# Side-chain changes in a helical minibinder against a bacterial DUF4286 protein

A methionine sits between a proline and a pair of glycines in one loop of the target, a bacterial DUF4286 domain-containing protein. Its flexible, nonpolar side chain is an unusual feature in a stretch otherwise rich in acidic and small residues. The structures described here are computer models of target and binder together, and every binding outcome is a prediction drawn from them, not a measurement.

Target sequence: MFLFNVTTHLDEAQEAEWLHWMQEEHIPTLLKGDYFNSATLTKVMVEEPMGGVTYTVQYTTDHKAIINGLYDRQAADLEAQLMKKFGSEVLSFKTPLKIIGQY

Starting sequence of the 81-residue minibinder: NELTADERRVAAGLRRTIDYLRREAGISDGEFKRVTKLVDKFERKVRSTSDPEKRREAAQYVQQLIGGFAISAAQEARRRQ

Computed backbone of the complex, before any changes:
Amino acid sequence: MFLFNVTTHLDEAQEAEWLHWMQEEHIPTLLKGDYFNSATLTKVMVEEPMGGVTYTVQYTTDHKAIINGLYDRQAADLEAQLMKKFGSEVLSFKTPLKIIGQY
Amino acid sequence: NELTADERRVAAGLRRTIDYLRREAGISDGEFKRVTKLVDKFERKVRSTSDPEKRREAAQYVQQLIGGFAISAAQEARRRQ
């Protein structure tokens, strides 16, 4: 079992629009494909020293090879959509992870 | 308030890292603008307060944030080779 973790930092002014787009368009679109089984969207609760907000989406998959392919192609598509929709106000990080244990 | 010598070094180092990522890791123009804006935001934050702890927190935070992005961008660039 693997996770594809996307962490996104953005200004408060963009939060409502970005969250709406993520929940209504972006996440459902990714889940319609064959790559991901589920997604968990979370908000970082710690106060940001320079302002802004941070969210994390963790996608699950059983396919290591798909994560590597998705990371290359889907990362570019995801970044292009963020740029088109939200411009320079949003910064995202992508981290593929292997689940070693759940307790 | 004025940037300290340490704060100027932080901002300059981050800008050098961002320039390197643009040249060598293939980050997009939008990504370049976003991380550059974060360094600008750091400078504005430290000028807006005289509290040394808040200034230190901002410096640590911006370095961690851009550092995480740099690691992610470098890893992505290696996968494309």
């Amino acid at each position: 079992m693997f996770l594809f973790n996307v962490t996104t930092h953005l200004d408060e002014a963009q939060e409502a629009e970005w969250l709406h787009w993520m929940q209504e368009e972006h996440i459902p679109t990714l889940l319609k494909g064959d790559y991901f089984n589920s997604a968990t969207l979370t908000k970082v609760m710690v106060e940001e020293p320079m302002g802004g907000v941070t969210y994390t989406v963790q996608y699950t998959t059983d396919h290591k090879a798909i994560i590597n392919g998705l990371y290359d192609r889907q990362a570019a598509d995801l970044e292009a959509q963020l740029m088109k929709k939200f411009g320079s106000e949003v910064l995202s990080f992508k981290t593929p992870l292997k689940i070693i244990g759940q307790y | 308030n004025e940037l300290t010598a340490d704060e100027r070094r932080v901002a300059a180092g981050l800008r050098r890292t961002i320039d390197y990522l643009r040249r060598e890791a293939g980050i997009s123009d939008g990504e370049f603008k976003r991380v550059t804006k974060l360094v600008d935001k750091f400078e504005r934050k430290v000028r807006s307060t005289s509290d040394p702890e808040k200034r230190r927190e901002a410096a640590q935070y911006v370095q961690q944030l851009i550092g995480g992005f740099a690691i992610s961008a470098a890893q992505e660039a290696r996968r494309r080779q």

Each round mutates the template, meaning the best design so far, and is judged against it. Mutations are always in the binder, and target residues are identified as such.

## 1. R34→N

Replacing R34 with asparagine in helix 2 leaves predicted binding essentially unchanged. A long cation gives way to a short, neutral amide, but neither the starting design nor the variant settles into a reliable position on the target. The template stays as it is.

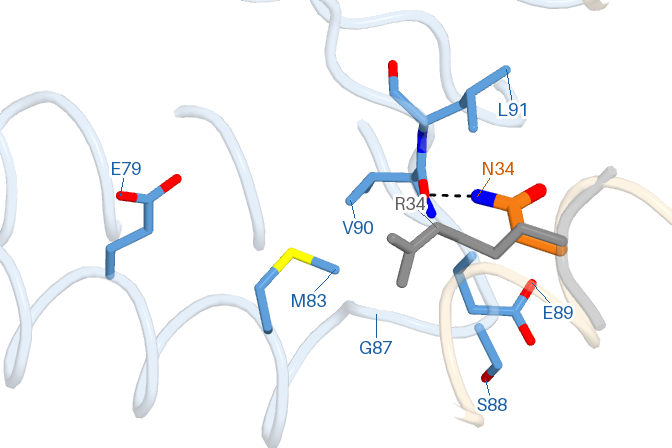
R34→N near target residues E89, V90 and L91, with the old side chain in gray, the new one in orange and the target's residues in blue. Dashes in these pictures mark polar contacts in a single prediction; the text counts only contacts that most of the models share.

## 2. R34→H, F42→Q and K45→R

Together, R34→H, F42→Q and K45→R are predicted to weaken binding. These helix 2 mutations shorten one side chain, make an aromatic position polar and exchange one cation for another. With no dependable pose, none can be singled out, and all are discarded.

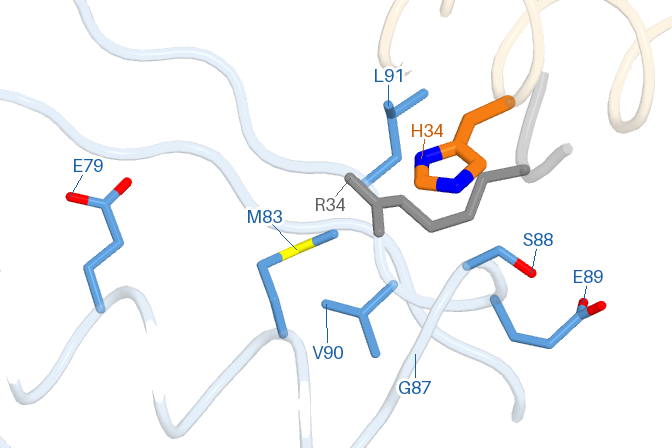
R34→H with target residues M83, E89 and L91.

## 3. E31→Y

The E31→Y variant is a poorer predicted binder and is dropped. Helix 2 trades a negative charge for an aromatic ring, but the complex remains too uncertain to explain the loss.

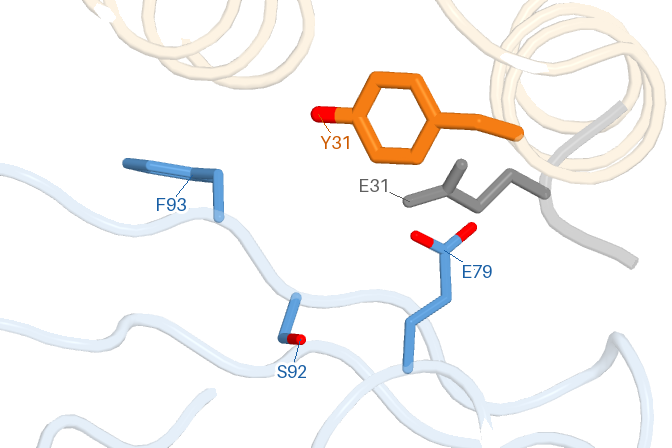
E31→Y with target residues E79, S92 and F93.

## 4. E57→I

E57→I, in helix 3, is computed to be neutral. A branched hydrocarbon in place of the carboxylate still yields no well-defined interface, so the template keeps its glutamate.

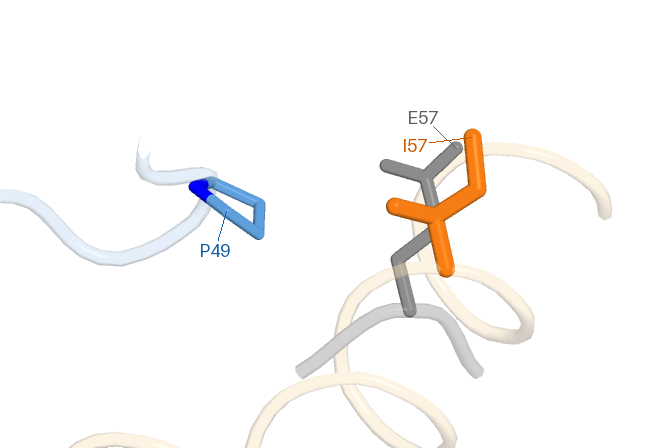
E57→I beside target residue P49.

## 5. L65→Y

Changing L65 to tyrosine is expected to reduce affinity. The new helix 3 side chain is larger and more rigid, although no trustworthy contacts show whether that matters. Leucine is retained.

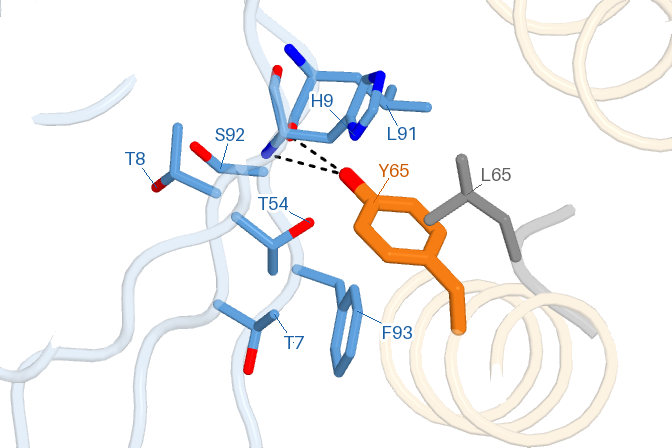
L65→Y with target residues H9, L91 and F93.

## 6. G30→N, G68→E and E76→R

The combination of G30→N, G68→E and E76→R is computed to be unfavorable. It gives side chains to glycines in helices 2 and 3 and reverses a charge in helix 3. The binder's placement is still unresolved, as is each mutation's share of the loss, and none is kept.

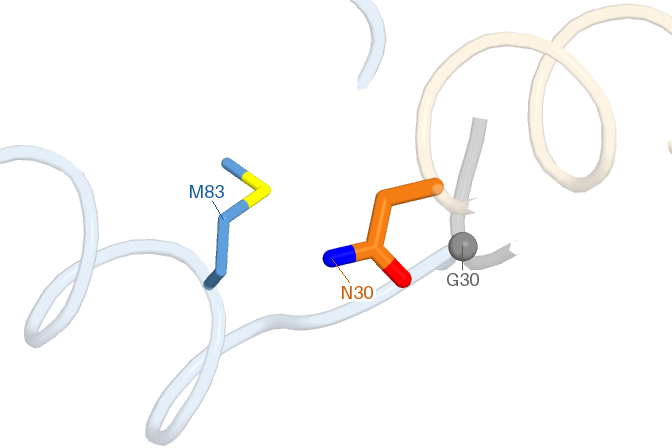
G30→N near target residue M83.

## 7. A58→E

With A58→E, the binder is predicted to bind more weakly. A small methyl group in helix 3 becomes a longer, charged side chain. The uncertain models supply no cause, and alanine stays.

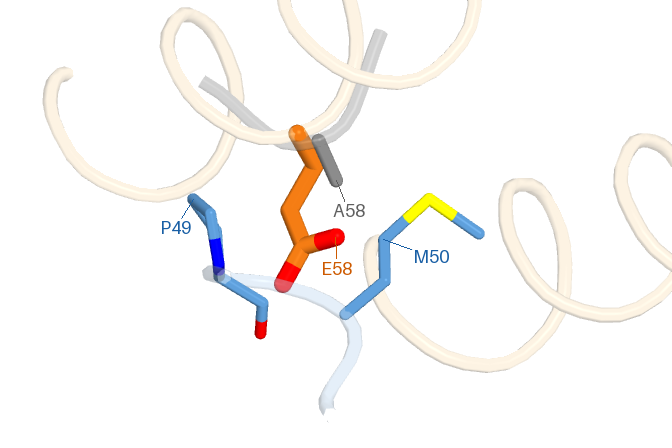
A58→E with target residues P49 and M50.

## 8. G68→Y

G68→Y is predicted to weaken binding and is set aside. A bulky ring now occupies a helix 3 position that had no side chain, though without a settled pose a clash is only conjecture.

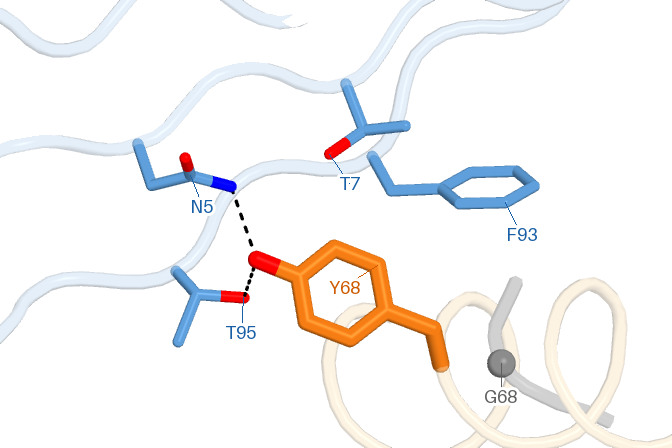
G68→Y with target residues N5, T7, F93 and T95.

## 9. K37→Y

Substituting tyrosine for K37 in helix 2 is predicted to strengthen binding. For the first time the binder adopts a well-defined pose, in which Y37 rests against target D11 and hydrogen-bonds to it. A ring tipped with a hydroxyl offers both a packing surface and a donor for the carboxylate, which may help fix the orientation. This variant becomes the template.

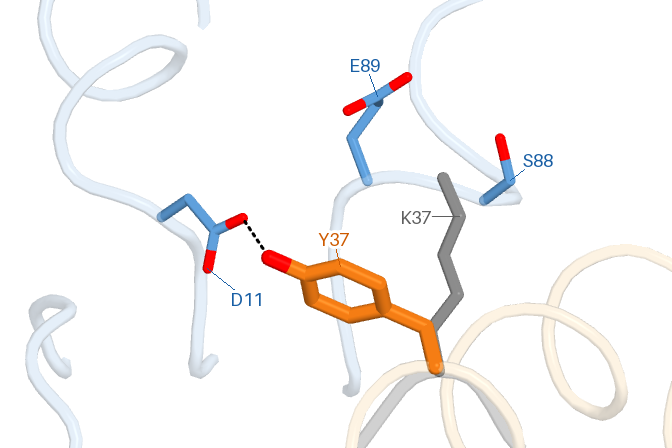
K37→Y with target residues D11, S88 and E89.

## 10. R34→L

R34→L is expected to reduce affinity sharply. In the template, R34 forms a salt bridge with target D11, lies along target residues S88 to L91 and donates a hydrogen bond to the backbone of target E89. Leucine can make neither polar interaction, and the defined pose disappears. This template appears to rely on the arginine, which is retained.

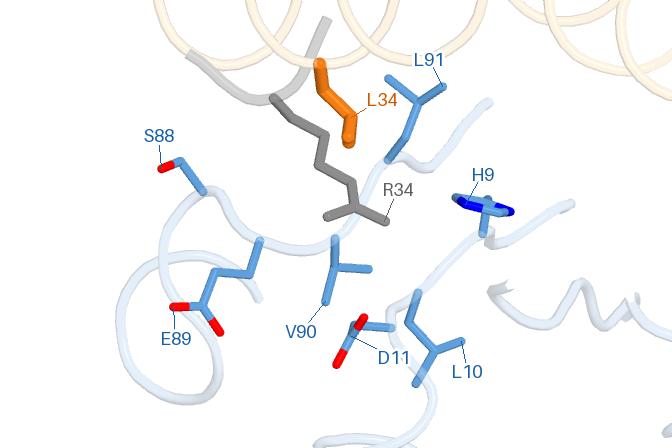
R34→L with target residues D11, S88, E89, V90 and L91.

## 11. G68→N

The G68→N variant is a better predicted binder and is carried forward. Glycine only grazes target F93, whereas asparagine packs against the ring. The neighboring contacts shift too: binder S72 reaches target F93, binder L65 leaves it, and binder L38 meets target L91. A modest side chain plausibly fills space that glycine leaves empty. The tyrosine of round 8 may have been too large, although it was tested on a different template.

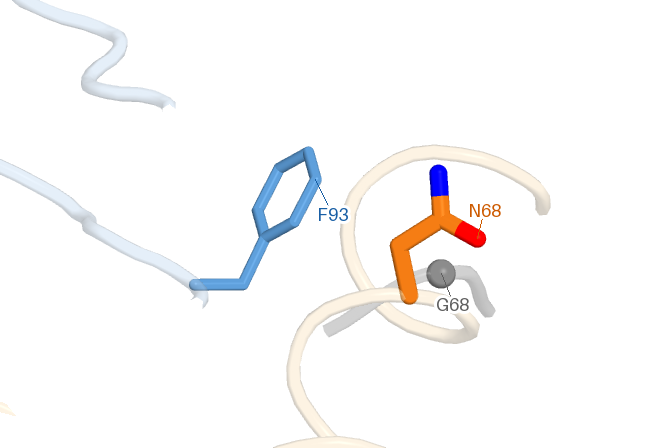
G68→N beside target residue F93.

## 12. Y37→L

Y37→L makes no appreciable difference to predicted affinity. Leucine gives up the hydrogen bond and packing with target D11, and binder R34 loses its bond to the backbone of target E89. Binder E76 also no longer lies close to the like-charged target E79, which may compensate. The tyrosine remains in the template, but its contacts seem dispensable at this stage.

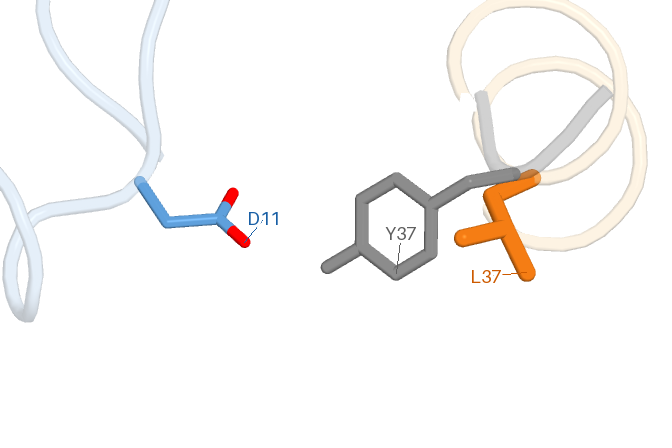
Y37→L beside target residue D11.

## 13. E57→V

Valine in place of E57 is predicted to bind about as tightly. It packs against target P49, which glutamate scarcely reaches, while binder Y61 loses its packing against target E48. The two changes may cancel. As in round 4, a nonpolar residue here brings no clear gain, and glutamate stays.

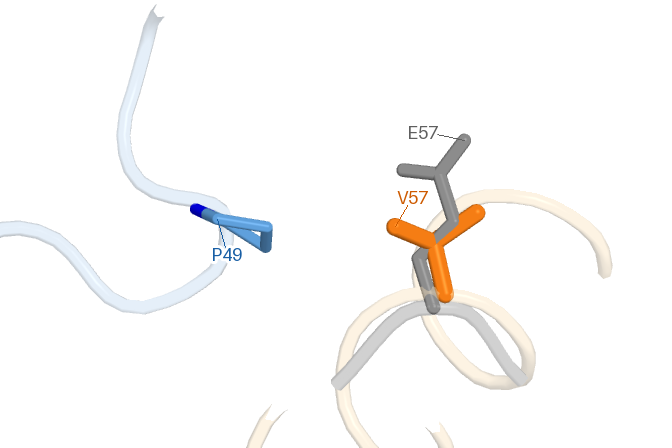
E57→V beside target residue P49.

## 14. K41→Y

K41→Y is computed to be strongly unfavorable. From helix 2, the lysine pairs with target D11, hydrogen-bonds to the backbone of target M50 and packs against that methionine. With tyrosine, no reliable pose survives. A flexible chain ending in a positive charge seems suited to bridging these two target loops in a way that a rigid, neutral ring is not. K41 is kept.

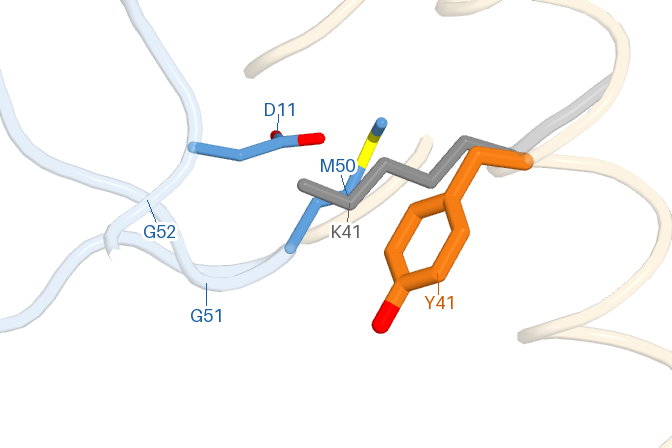
K41→Y, with the variant laid onto the earlier design's pose, near target residues D11, M50, G51 and G52.

## 15. Y61→F

Y61→F, in helix 3, is predicted to strengthen binding greatly. Removing the hydroxyl sacrifices hydrogen bonds to target H9 and E48. The ring nevertheless stays against target E48, P49 and M50 and now packs on target H9, while binder E57 gains contact with target P49. One reading is that the hydrogen bonds do not repay the cost of taking the hydroxyl out of water, and that the bare ring seats better. The variant is the new template.

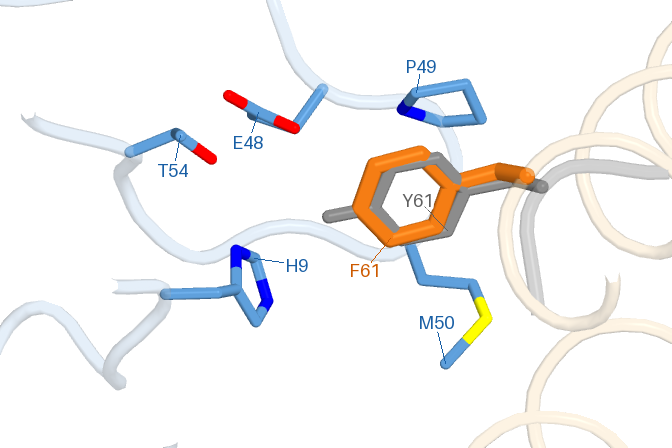
Y61→F with target residues H9, E48, P49 and M50.

## 16. R34→V

R34→V leaves predicted binding about level. Valine loses the salt bridge to target D11 and the contacts with target E89, yet still packs against target S88, V90 and L91. The contrast with leucine in round 10 may reflect side-chain shape, or a template that now holds its pose through N68 and F61. The arginine is retained, although its charge is evidently not essential in this model.

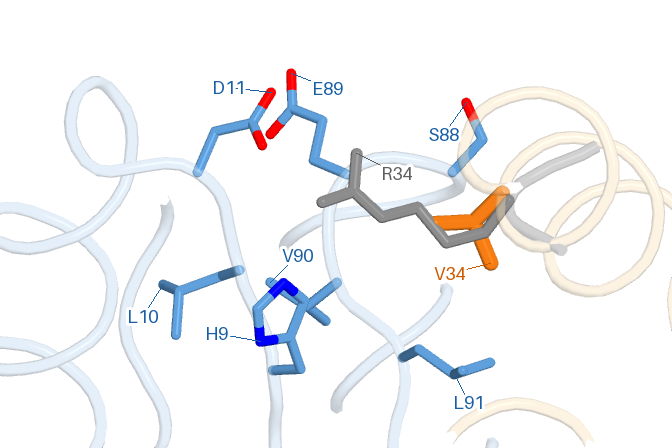
R34→V with target residues D11, S88, V90 and L91.

## 17. Y20→D, Q64→S and F69→Y

Introducing Y20→D, Q64→S and F69→Y together is expected to enhance affinity. Position 20 in helix 1 and position 64 in helix 3 make no lasting contact with the target before or after. Position 69, also in helix 3, packs against target L91 with either ring. The contacts therefore do not explain the gain, and no single mutation can take the credit. All three enter the template.

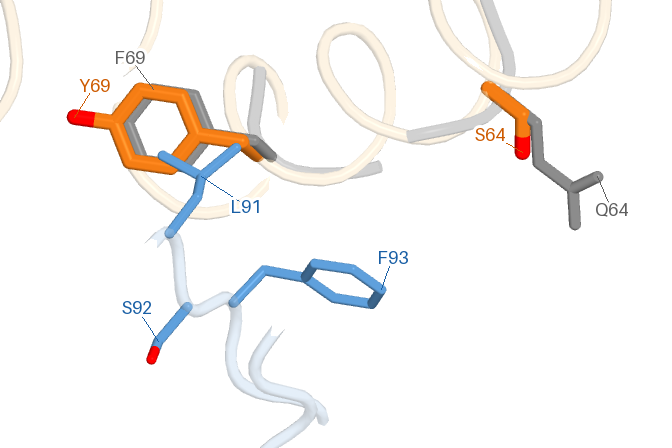
F69→Y and Q64→S with target residues L91, S92 and F93.

## 18. T17→E, F42→Y and V62→A

The variant carrying T17→E, F42→Y and V62→A is predicted to bind far more weakly. Position 17, in helix 1, stays clear of the target. Positions 42 and 62 still touch target M50, but one adds a hydroxyl and the other loses bulk, which may worsen the fit around the methionine.

Elsewhere, binder E31 moves from target M83 to the like-charged target E79. Binder R34 also pairs with that glutamate, abandoning its bonds to target D11 and the target E89 backbone. The loss cannot be assigned to one mutation, and the set is rejected.

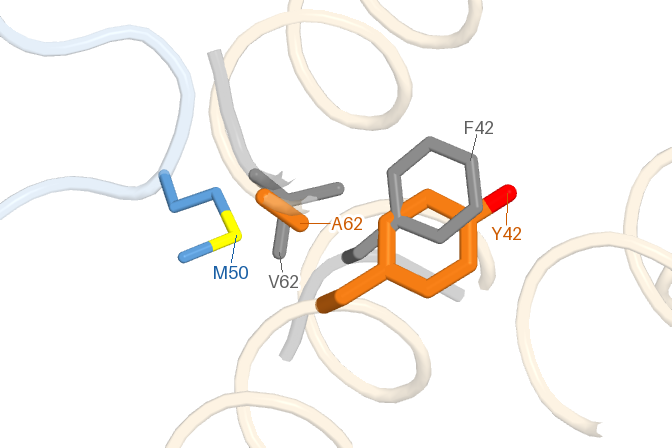
F42→Y and V62→A around target residue M50.

## 19. L38→V

Shortening L38 to valine in helix 2 is expected to reduce affinity severely. Both residues touch target L91, but binder R34 turns away from target D11 and E89 toward target M83 and the backbones of target G87 and V90. Because round 16 tolerates losing the arginine's polar bonds, that shift is probably not the whole cause. The shorter, β-branched valine may fill the space less well and suit the helix less. Leucine stays.

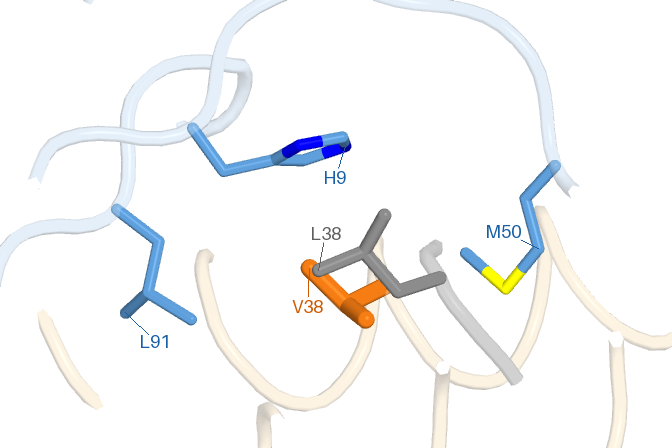
L38→V with target residues H9, M50 and L91.

## What the target wants from a binder

The best design is the template from round 17, carrying Y20→D, K37→Y, Y61→F, Q64→S, G68→N and F69→Y. It has a confidently modeled interface and is a far better predicted binder than the starting design.

Final sequence: NELTADERRVAAGLRRTIDDLRREAGISDGEFKRVTYLVDKFERKVRSTSDPEKRREAAQFVQSLIGNYAISAAQEARRRQ

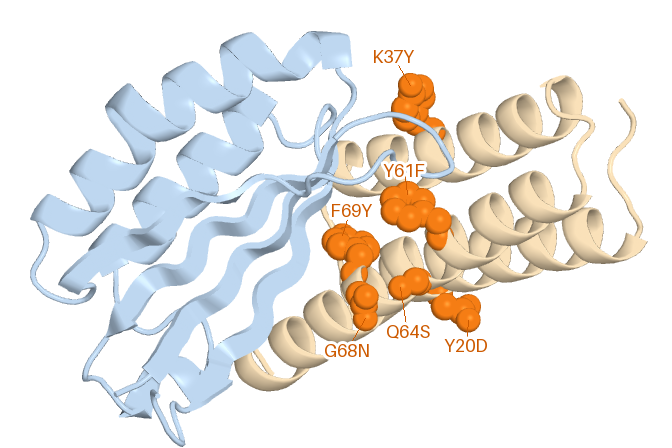
The whole final complex, with the target in pale blue, the binder in pale orange and side chains that differ from the start as orange spheres.

The predictions favor close nonpolar packing from helices 2 and 3 at two places. Target M50 is surrounded by binder F42, F61 and V62 and the long chains of K41 and K45, with phenylalanine clearly preferred to tyrosine at position 61. Target L91 meets binder V35, L38, L65 and Y69, and position 38 favors leucine over the shorter valine.

At target D11, the models favor a flexible cation at binder position 41 that also reaches the backbone of target M50. Binder R34 and Y37 add polar contacts to the same aspartate, though each has a tolerated nonpolar replacement in a later template. Beside target F93, a modest side chain such as asparagine suits position 68. Binder S72 and E76 engage target K94, and binder R79 bonds to the backbone of target I67 and N68, but none of these three is tested alone.

The predictions argue against tyrosine at positions 41 and 61, valine at 38 and, in the one template tested, leucine at 34. Bulky rings at 31, 65 and 68 and an acid at 58 are also disfavored, on weaker evidence from designs without a settled pose.